# Notebook: a 64-residue minibinder against an SRPBCC family protein from Haloarculaceae

The target was an SRPBCC family protein from the archaeal family Haloarculaceae, and the sequence used may be one domain of it. Proteins of this superfamily share a fold built around a curved sheet that often encloses a pocket for greasy ligands. Every structure and every outcome below came from computation; nothing was measured at the bench.

Target sequence: MGRSITGGSSVRHIDSRPLLEDPIVIVLDDSIAIDATPADIAAFVANLDANYTLLSDDHIHFASLTGDPTTEGATFCQFEYFRERIVGGRYLVESVDPERRYVFAVTGPRSLLGGRLEFSIEPTADGVVLTERLELGYSVPLVSAVVDRLVGIAFADTIDALRAHQREGLENFRTAIETGTATLDP

Starting binder sequence: MFAGANLFAQGDDEQILVDVLSDIAEAKYKGASREAVLKMMEEEKAQLPPELQEKAEELMKTFL

A model of the two together, with the target as the first chain:
Amino acid sequence: MGRSITGGSSVRHIDSRPLLEDPIVIVLDDSIAIDATPADIAAFVANLDANYTLLSDDHIHFASLTGDPTTEGATFCQFEYFRERIVGGRYLVESVDPERRYVFAVTGPRSLLGGRLEFSIEPTADGVVLTERLELGYSVPLVSAVVDRLVGIAFADTIDALRAHQREGLENFRTAIETGTATLDP
Amino acid sequence: MFAGANLFAQGDDEQILVDVLSDIAEAKYKGASREAVLKMMEEEKAQLPPELQEKAEELMKTFL
């Protein structure tokens, strides 16, 4: 584990401290209880082509590129409005443990720049707890005071927006299932 | 829900297709008419390498 060796002015160009040895992964983790079965959650994911736009008014479109979202190795894309921009993403279905865990990874750039989205399903006496874990798999190296300060400021606002977006998505996920609006075809 | 994870996308053949679909999604979100969207689809498809045009058409149809 890299120790924090930064001080108030540690990012100045004369700083001889090494950059972080491991990338910093930002993790956003939130959970919601849903009156549903693990199979219902799995069916929601299998039908993302119909269900994606239920998760936010800002979700625009979902398309499978190869395979489907419950098949390991498949790819899909999605488009949504976020922070005043249309954003589109391509995802690999990295791991599937049916009715328990789904991992989608941003496909594309060098190994250090991908993000990862994990859904975990825990059965309970009254339904399930759905956990969404968003991992931002890029590093934030400390190279100068100016760069570090600018990244920190812009990053904080984006993190707050992502947390709110994550919570909204979980609440809409629950609403879509509990009201019978979601497509849950086998 | 997926927004943060796609900040670092790069170009390759599949990403070129995703970028084209992004243009179409933006137009629909902003209320472009069906005629304008269809015209955009044809123009974007025609600019793609020939080997990508069939897949692009398939993916564009998911908007219709």
């Amino acid at each position: 584990m890299g120790r924090s060796i930064t001080g108030g002015s540690s990012v100045r160009h004369i700083d001889s401290r090494p950059l972080l040895e491991d990338p910093i992964v930002i993790v956003l983790d939130d959970s919601i209880a849903i009156d549903a079965t693990p199979a219902d959650i799995a069916a929601f994911v299998a039908n993302l082509d119909a269900n994606y736009t239920l998760l936010s008014d800002d979700h625009i479109h979902f398309a499978s590129l190869t395979g489907d979202p419950t098949t390991e190795g498949a790819t899909f894309c999605q488009f949504e409005y976020f922070r005043e921009r249309i954003v589109g993403g391509r995802y690999l279905v990295e791991s599937v443990d049916p009715e328990r865990r789904y991992v989608f990874a941003v496909t594309g750039p060098r190994s250090l720049l991908g993000g990862r989205l994990e859904f975990s399903i825990e059965p309970t006496a009254d339904g399930v707890v759905l956990t969404e874990r968003l991992e931002l798999g890029y590093s934030v190296p400390l190279v100068s005071a100016v760069v570090d300060r600018l990244v920190g400021i812009a990053f904080a606002d984006t993190i707050d927006a992502l947390r709110a977006h994550q919570r909204e998505g979980l609440e809409n996920f629950r609403t879509a299932i509990e009201t019978g609006t979601a497509t849950l075809d086998p | 829900m997926f927004a943060g994870a796609n900040l670092f996308a790069q170009g390759d053949d599949e990403q070129i297709l995703v970028d084209v679909l992004s243009d179409i999604a933006e137009a629909k979100y902003k209320g472009a008419s069906r005629e304008a969207v269809l015209k955009m689809m044809e123009e974007e498809k025609a600019q793609l390498p020939p080997e990508l045009q069939e897949k692009a058409e398939e993916l564009m149809k998911t908007f219709l």

The site lay largely on exposed strands of the target. Phe79, Tyr81, Ile86, Cys77, Leu65 and Ile60 gave it a greasy, partly aromatic surface. Arg90 added positive charge, and His61 and Thr75 offered polar partners.

In the starting model, the binder's first helix covered much of this surface. Val18, Leu21, Ser22 and Ala25 met the target's Phe79, Glu26 lay against Ile86, and Tyr29 sat among Ile60, Tyr81 and Ile86. Asp12 and Glu14 formed salt bridges with Arg90. The third helix supplied Lys55, Leu59, Thr62 and Phe63, which met Leu65 and His61. The loop before the first helix made further contacts, several through Met1 and Phe2. This design was the first incumbent. Each step was compared with the incumbent of its moment, which gave way only to a design predicted to be better.

## Step 1: methionine in place of Phe8

Carrying methionine in place of Phe8, the binder was predicted to form an interaction with the target that about matched the incumbent's. Phe8, in the loop before the first helix, had rested against the target's Tyr138. Methionine, which has no aromatic ring, made no lasting contact there. The pose shifted, and the binder's Met1 lost its contacts with His59, Glu132 and Gly169. Since these losses cost so little, this part of the loop probably contributed little to the predicted binding. The incumbent stayed.

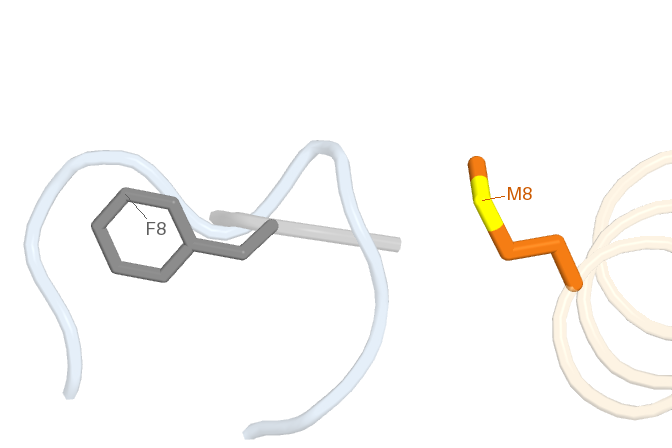
Methionine (orange) in place of the binder's Phe8 (gray), with the old binder laid onto the new pose; no target residue, which would be blue, is close enough to be drawn. In every panel, a dashed line is a polar contact in that particular model; some don't hold up in repeat predictions, and the text doesn't count them.

## Step 2: leucine in place of Tyr29, proline in place of Phe63

Owing to leucine in place of Tyr29 and proline in place of Phe63, the complex was predicted to weaken greatly. Tyr29, on the first helix, had lain against the target's Ile60, Tyr81 and Ile86; Phe63, near the end of the third, had covered His61. The model no longer gave a placement it could trust, so the new contacts could not be read. Both edits removed an aromatic ring, a plausible cause, but the pair could not be separated here. The incumbent was kept.

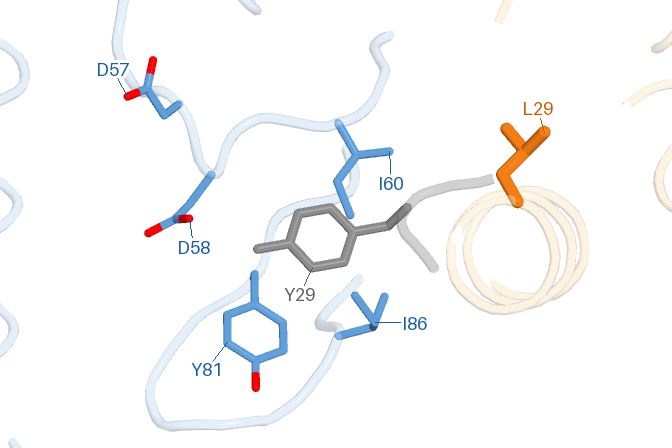
Leucine in place of the binder's Tyr29, laid onto the earlier design's pose, near the target's Asp57, Asp58, Ile60, Tyr81 and Ile86.

## Step 3: leucine in place of Ala3, histidine in place of Phe63

With leucine in place of Ala3 and histidine in place of Phe63, binding was predicted to come out far weaker than for the incumbent. Ala3, in the opening loop, had touched the target's Phe82 and hydrogen-bonded to Glu80 through its own backbone. Phe63 had again been the partner of His61. No reliable pose emerged. Histidine is more polar than phenylalanine and may suit that contact less well, though the larger side chain at position 3 could equally have been at fault. Neither edit went forward.

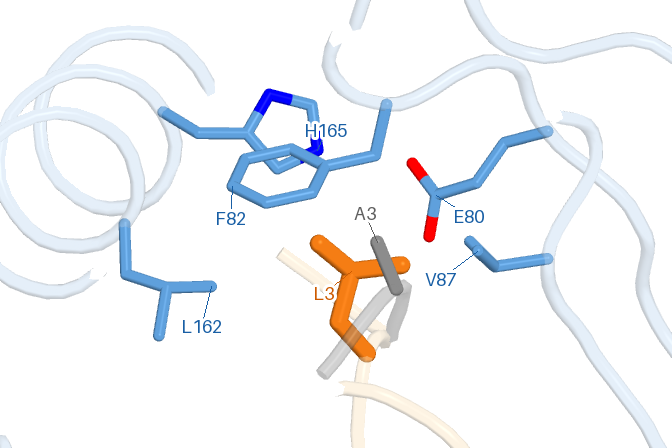
Leucine in place of the binder's Ala3, near the target's Glu80, Phe82, Val87, Leu162 and His165.

## Step 4: leucine in place of Val18, valine in place of Leu21

Binder with leucine in place of Val18 and valine in place of Leu21: a far weaker predicted hit than the incumbent. Both residues sat on the first helix, facing the strands. Val18 had nestled against the target's Cys77, Phe79 and Arg90, while Leu21 had covered Phe79. Afterwards the model had no dependable placement. The edits kept the surface greasy but made one side chain larger and the other smaller, so the fit may have suffered at either point. The incumbent remained.

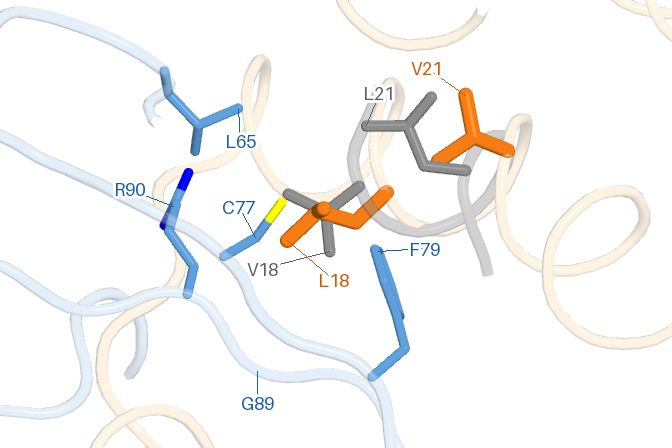
Leucine in place of Val18 and valine in place of Leu21 on the binder, laid onto the earlier design's pose, near the target's Leu65, Cys77, Phe79, Gly89 and Arg90.

## Step 5: isoleucine in place of Val18

Upon isoleucine replacing Val18, the complex with the target was predicted to form less readily. This edit tested position 18 alone, where valine had met Cys77, Phe79 and Arg90 of the target. Isoleucine is just as greasy and only slightly larger, yet the pose could no longer be trusted. The likeliest reading is that this spot had little room to spare, which would also fit the leucine tried there a step earlier. Valine was retained.

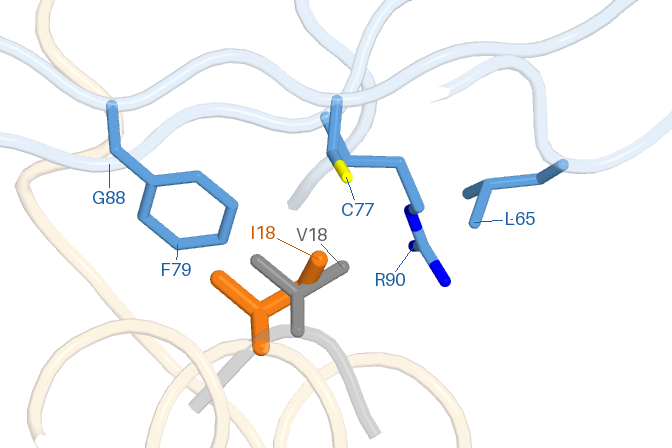
Isoleucine in place of the binder's Val18, near the target's Leu65, Cys77, Phe79, Gly88 and Arg90.

## Step 6: arginine in place of Lys55

Carrying arginine in place of Lys55, the binder was predicted to form an interaction with the target that was stronger than the incumbent's. Lys55, on the third helix, had hydrogen-bonded through its side chain to the backbone of the target's Leu65, and arginine made the same bond. The pose shifted: Val18 gained a contact with Gly89, while Phe2 and Ala3 in the opening loop lost theirs with Phe76, Tyr91 and Glu80. Arginine keeps the positive charge and has more hydrogen-bonding groups, which may have helped. The edit was carried forward in a new incumbent.

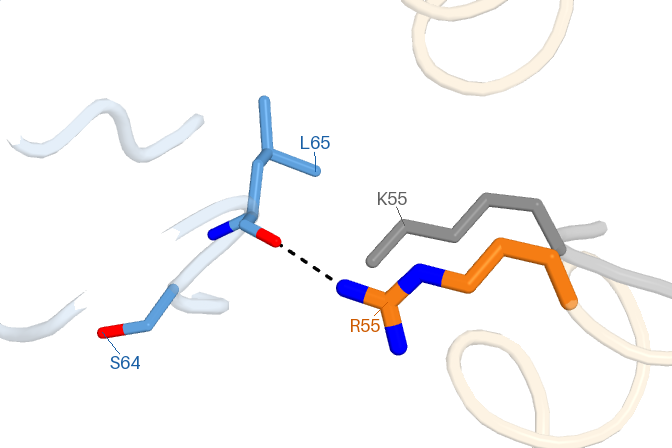
Arginine in place of the binder's Lys55, near the target's Ser64 and Leu65.

## Step 7: valine in place of Lys28

Owing to valine in place of Lys28, the complex was predicted to weaken. Lys28, on the first helix, had only grazed the target's Ile60. Valine made no lasting contact at all, and the pose shifted. Valine is much shorter than lysine, so it may simply have failed to reach, although losing so light a touch hardly explains the whole drop. Lysine stayed.

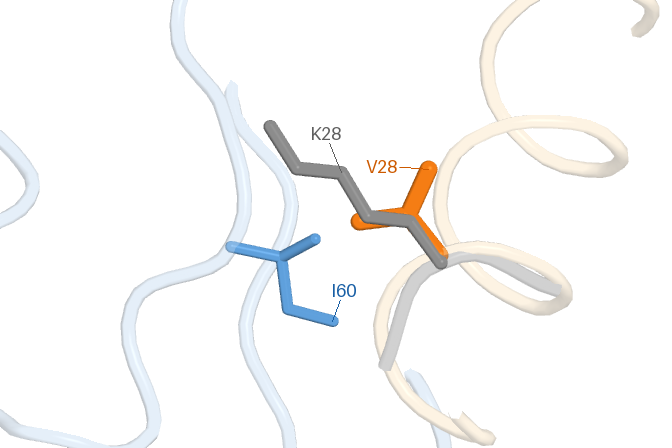
Valine in place of the binder's Lys28, near the target's Ile60.

## Step 8: threonine in place of Ala3

With threonine in place of Ala3, binding was predicted to come out about equal to the incumbent. Since the arginine edit at position 55, Ala3 had no longer held a steady contact with the target, and threonine found none either. A small polar side chain facing no partner would be expected to change little. The incumbent was left as it was.

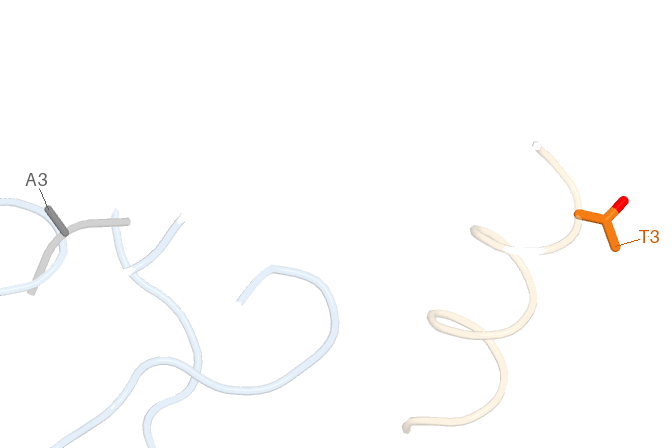
Threonine in place of the binder's Ala3, with the old binder laid onto the new pose; no target residue is close enough to be drawn.

## Step 9: isoleucine in place of Leu21

Binder with isoleucine in place of Leu21: a weaker predicted hit than the incumbent. Leucine had covered the target's Phe79 from the middle of the first helix, and isoleucine, equal in size and greasiness, still did. The difference showed elsewhere. Phe2 and Ala3 regained loop contacts with Phe76, Glu80 and Phe82, but Glu14 lost its contacts with Leu65 and Arg90 and its hydrogen bond to Thr75. Losing those probably outweighed the loop's gains. Leucine was kept.

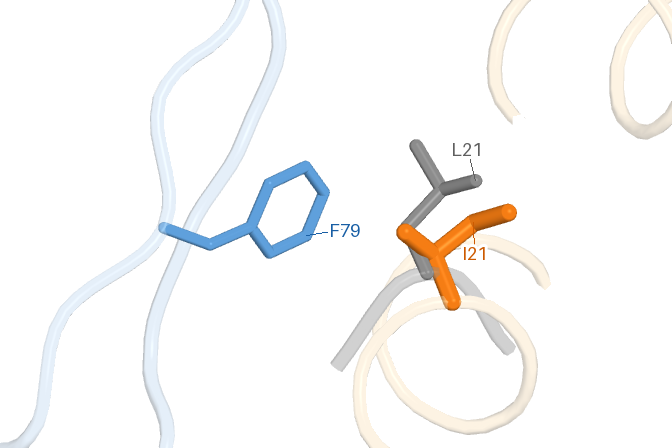
Isoleucine in place of the binder's Leu21, with the old binder laid onto the new pose, near the target's Phe79.

## Step 10: arginine in place of Gln10, glycine in place of Glu26

Upon arginine replacing Gln10 and glycine replacing Glu26, the complex with the target was predicted to form less readily. Both positions are on the first helix. Gln10 had no steady contact with the target in the incumbent, and arginine gained none. Glu26 had lain along the target's Ile86; glycine, with no side chain to offer, left only a faint touch, and the pose shifted. That lost contact is a reasonable suspect, but the edits were not tested apart. Neither was adopted.

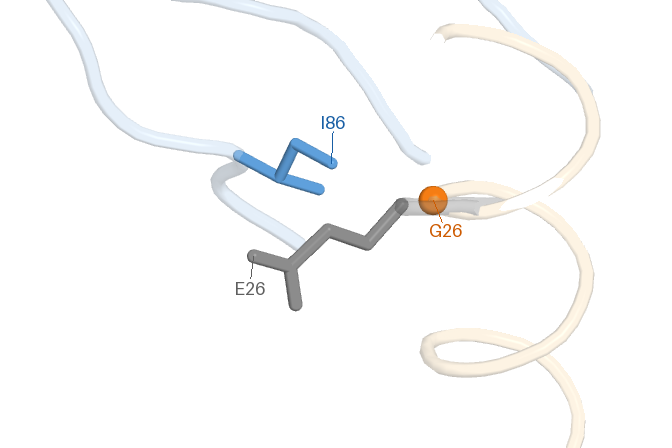
Glycine in place of the binder's Glu26, near the target's Ile86.

## Step 11: asparagine in place of Ala25

Carrying asparagine in place of Ala25, the binder was predicted to form an interaction with the target that was far weaker than the incumbent's. Ala25 had sat against Phe79 on the face of the first helix turned toward the target. With asparagine, the model found no placement worth trusting. Asparagine is both larger and more polar than alanine, and either property could be a poor match for a close contact with an aromatic ring. Alanine stayed.

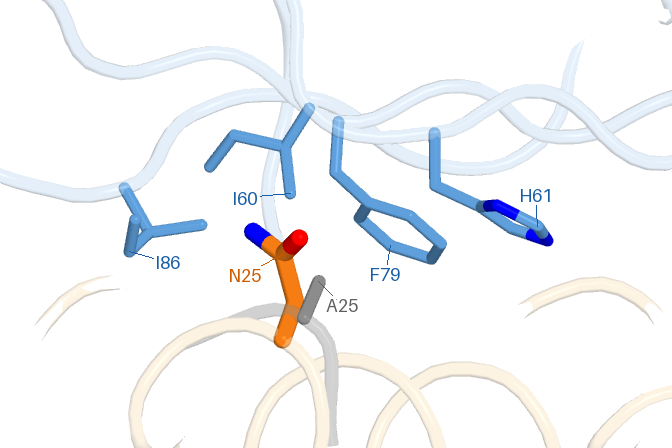
Asparagine in place of the binder's Ala25, laid onto the earlier design's pose, near the target's Ile60, His61, Phe79 and Ile86.

## Step 12: proline in place of Phe63

Owing to proline in place of Phe63, the complex was predicted to weaken greatly. Here the edit stood alone, without the change at Tyr29 that had accompanied it before. Phe63 had covered the target's His61, and after the swap the pose was again unreliable. Proline is smaller and not aromatic, so it probably could not replace that cover. This edit was thus enough by itself for a large predicted loss, while the share of leucine at position 29 in the earlier pair remained unknown. Phenylalanine was retained.

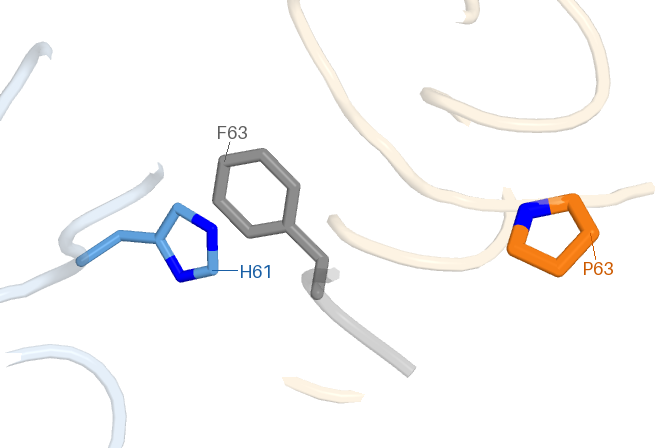
Proline in place of the binder's Phe63, laid onto the earlier design's pose, near the target's His61.

## Step 13: isoleucine in place of Thr62

With isoleucine in place of Thr62, binding was predicted to come out far weaker than for the incumbent. Thr62, beside Phe63 on the third helix, had hydrogen-bonded to the target's His61. The model then lost confidence in the pose. Isoleucine's side chain cannot form hydrogen bonds, so His61 probably lost a polar partner that extra greasy surface did not replace. The incumbent held.

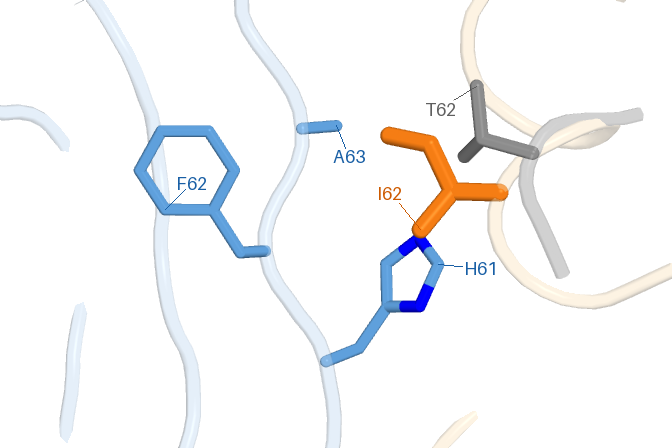
Isoleucine in place of the binder's Thr62, laid onto the earlier design's pose, near the target's His61, Phe62 and Ala63.

## Step 14: glutamate in place of Gln15

Binder with glutamate in place of Gln15: a stronger predicted hit than the incumbent. Gln15, early in the first helix, had only skimmed the target's Arg90, Pro109 and Arg110. Glutamate settled against Arg90, and the pose shifted, with Val18 giving up its contact with Cys77. The two side chains are close in size, so the new negative charge near two arginines is the likely source of the gain. Glutamate was carried forward, alongside Arg55.

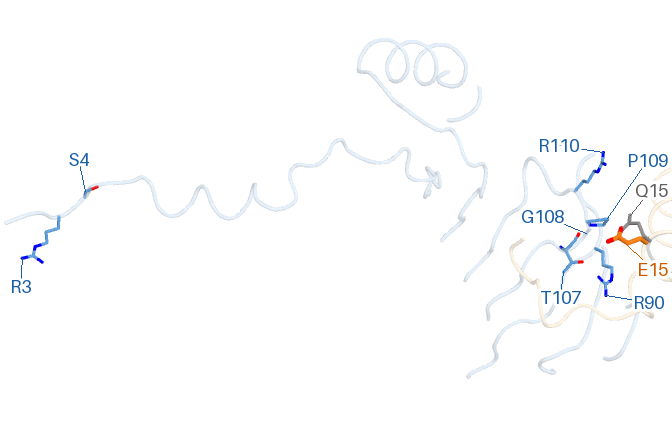
Glutamate in place of the binder's Gln15, near the target's Arg3, Ser4, Arg90, Thr107, Gly108, Pro109 and Arg110.

## Step 15: proline in place of Leu7, leucine in place of Met40

Upon proline replacing Leu7 and leucine replacing Met40, the complex with the target was predicted to form more readily. Leu7 was in the opening loop and Met40 on the second helix, and neither position touched the target steadily before or after. The visible change was at Glu15, which gained hydrogen bonds to Thr107 and to the backbone of Gly108. Any benefit was therefore probably indirect, and the contacts do not show how it arose or which edit mattered. Both were carried forward together.

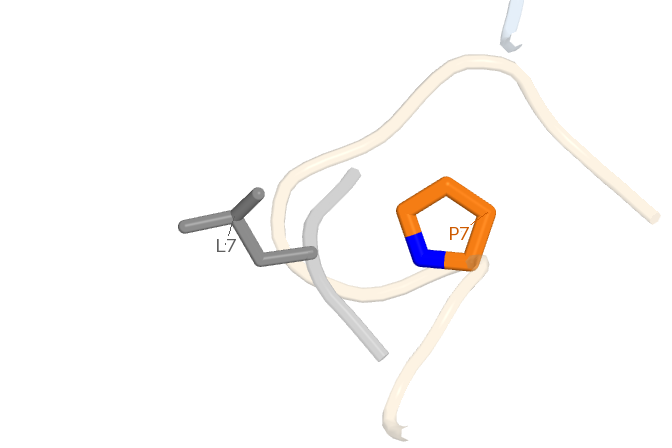
Proline in place of the binder's Leu7, with the old binder laid onto the new pose; no target residue is close enough to be drawn.

## Step 16: phenylalanine in place of Tyr29, asparagine in place of Arg55

Carrying phenylalanine in place of Tyr29 and asparagine in place of Arg55, the binder was predicted to form an interaction with the target that was far weaker than the incumbent's. By this step Tyr29 hydrogen-bonded to Asp58 as well as lying against Ile60 and Tyr81. Phenylalanine kept the greasy contacts but, lacking the hydroxyl, lost the bond. Asparagine, shorter and uncharged, lost Arg55's bond to the backbone of Leu65. Hydrogen bonds from Glu14 to Thr66 and from Glu15 to Thr107 and Gly108 went too. Lost polar contacts probably explain the drop, but it cannot be divided between the edits. Both were dropped.

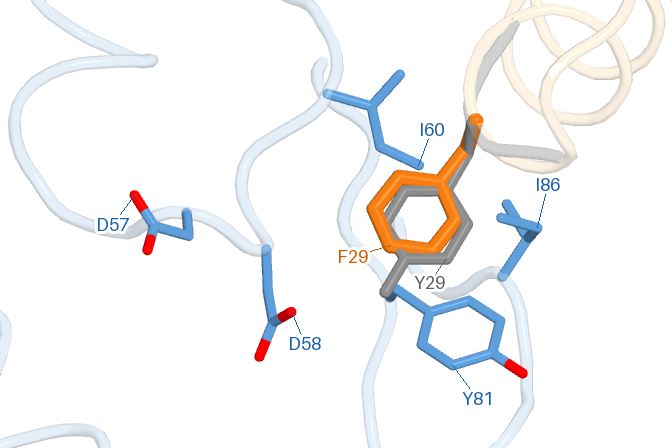
Phenylalanine in place of the binder's Tyr29, near the target's Asp57, Asp58, Ile60, Tyr81 and Ile86.

## Step 17: isoleucine in place of Val37

Owing to isoleucine in place of Val37, the complex was predicted to stay about as it was. Val37 was on the second helix, without steady contact with the target, and isoleucine made none either. So small a change in size away from the interface would be expected to matter little. The incumbent stood.

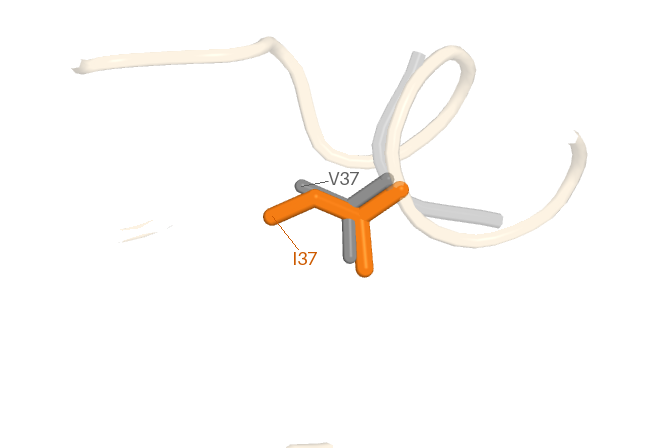
Isoleucine in place of the binder's Val37; no target residue is close enough to be drawn.

## The final design

The best design was the incumbent from step 15. It carried arginine at position 55, glutamate at 15, proline at 7 and leucine at 40, and was predicted to bind far better than the starting design. The model was confident of its interface, though whether it binds in reality is unknown.

Final binder sequence: MFAGANPFAQGDDEEILVDVLSDIAEAKYKGASREAVLKLMEEEKAQLPPELQERAEELMKTFL

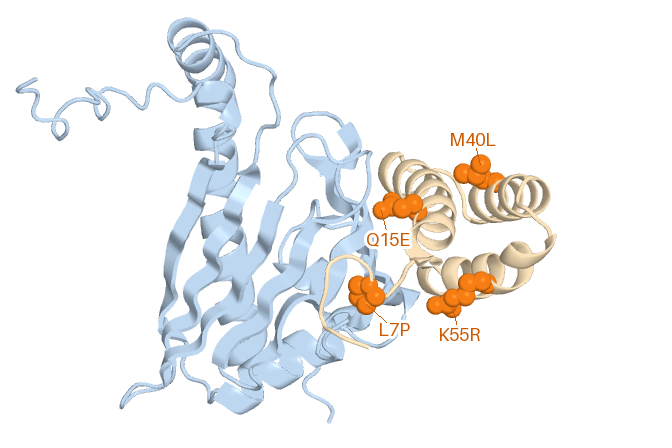
The whole final complex, with the target in pale blue, the binder in pale orange, and the side chains that differ from the start as orange spheres.

## What this target wants from a binder

The predictions favored a binder that lays its first helix across the strands and braces it with the third. At the center, the target's Phe79 wanted small or medium greasy side chains in close contact. Valine at 18 was better than isoleucine, leucine at 21 better than isoleucine, and alanine at 25 far better than asparagine. Bulk at 18 and polarity or bulk at 25 are best avoided.

Near the target's Arg90 and Arg110, the predictions favored negative charge. Glutamate at 15 improved on glutamine, and in the final model Glu14 and Asp19 formed salt bridges with Arg90 and Arg110, although neither of those two was itself varied.

At the target's His61, they favored an aromatic side chain at 63 and a hydrogen-bonding one at 62. Proline at 63 and isoleucine at 62 each brought a large predicted loss alone; histidine at 63 was tried only alongside another edit. At 55, a long, positively charged side chain suited the backbone of Leu65, with arginine ahead of lysine. Tyrosine at 29 is worth keeping for its contacts with Asp58, Ile60 and Tyr81, but its replacements were tested only in pairs, so that advice is less certain. The same doubt covers glutamate at 26.

The opening loop looked tolerant: methionine at 8 and threonine at 3 changed little, and the final model showed no steady loop contacts. Positions away from the target can still matter, as the joint edit at 7 and 40 suggested, but the contacts give no rule for choosing them.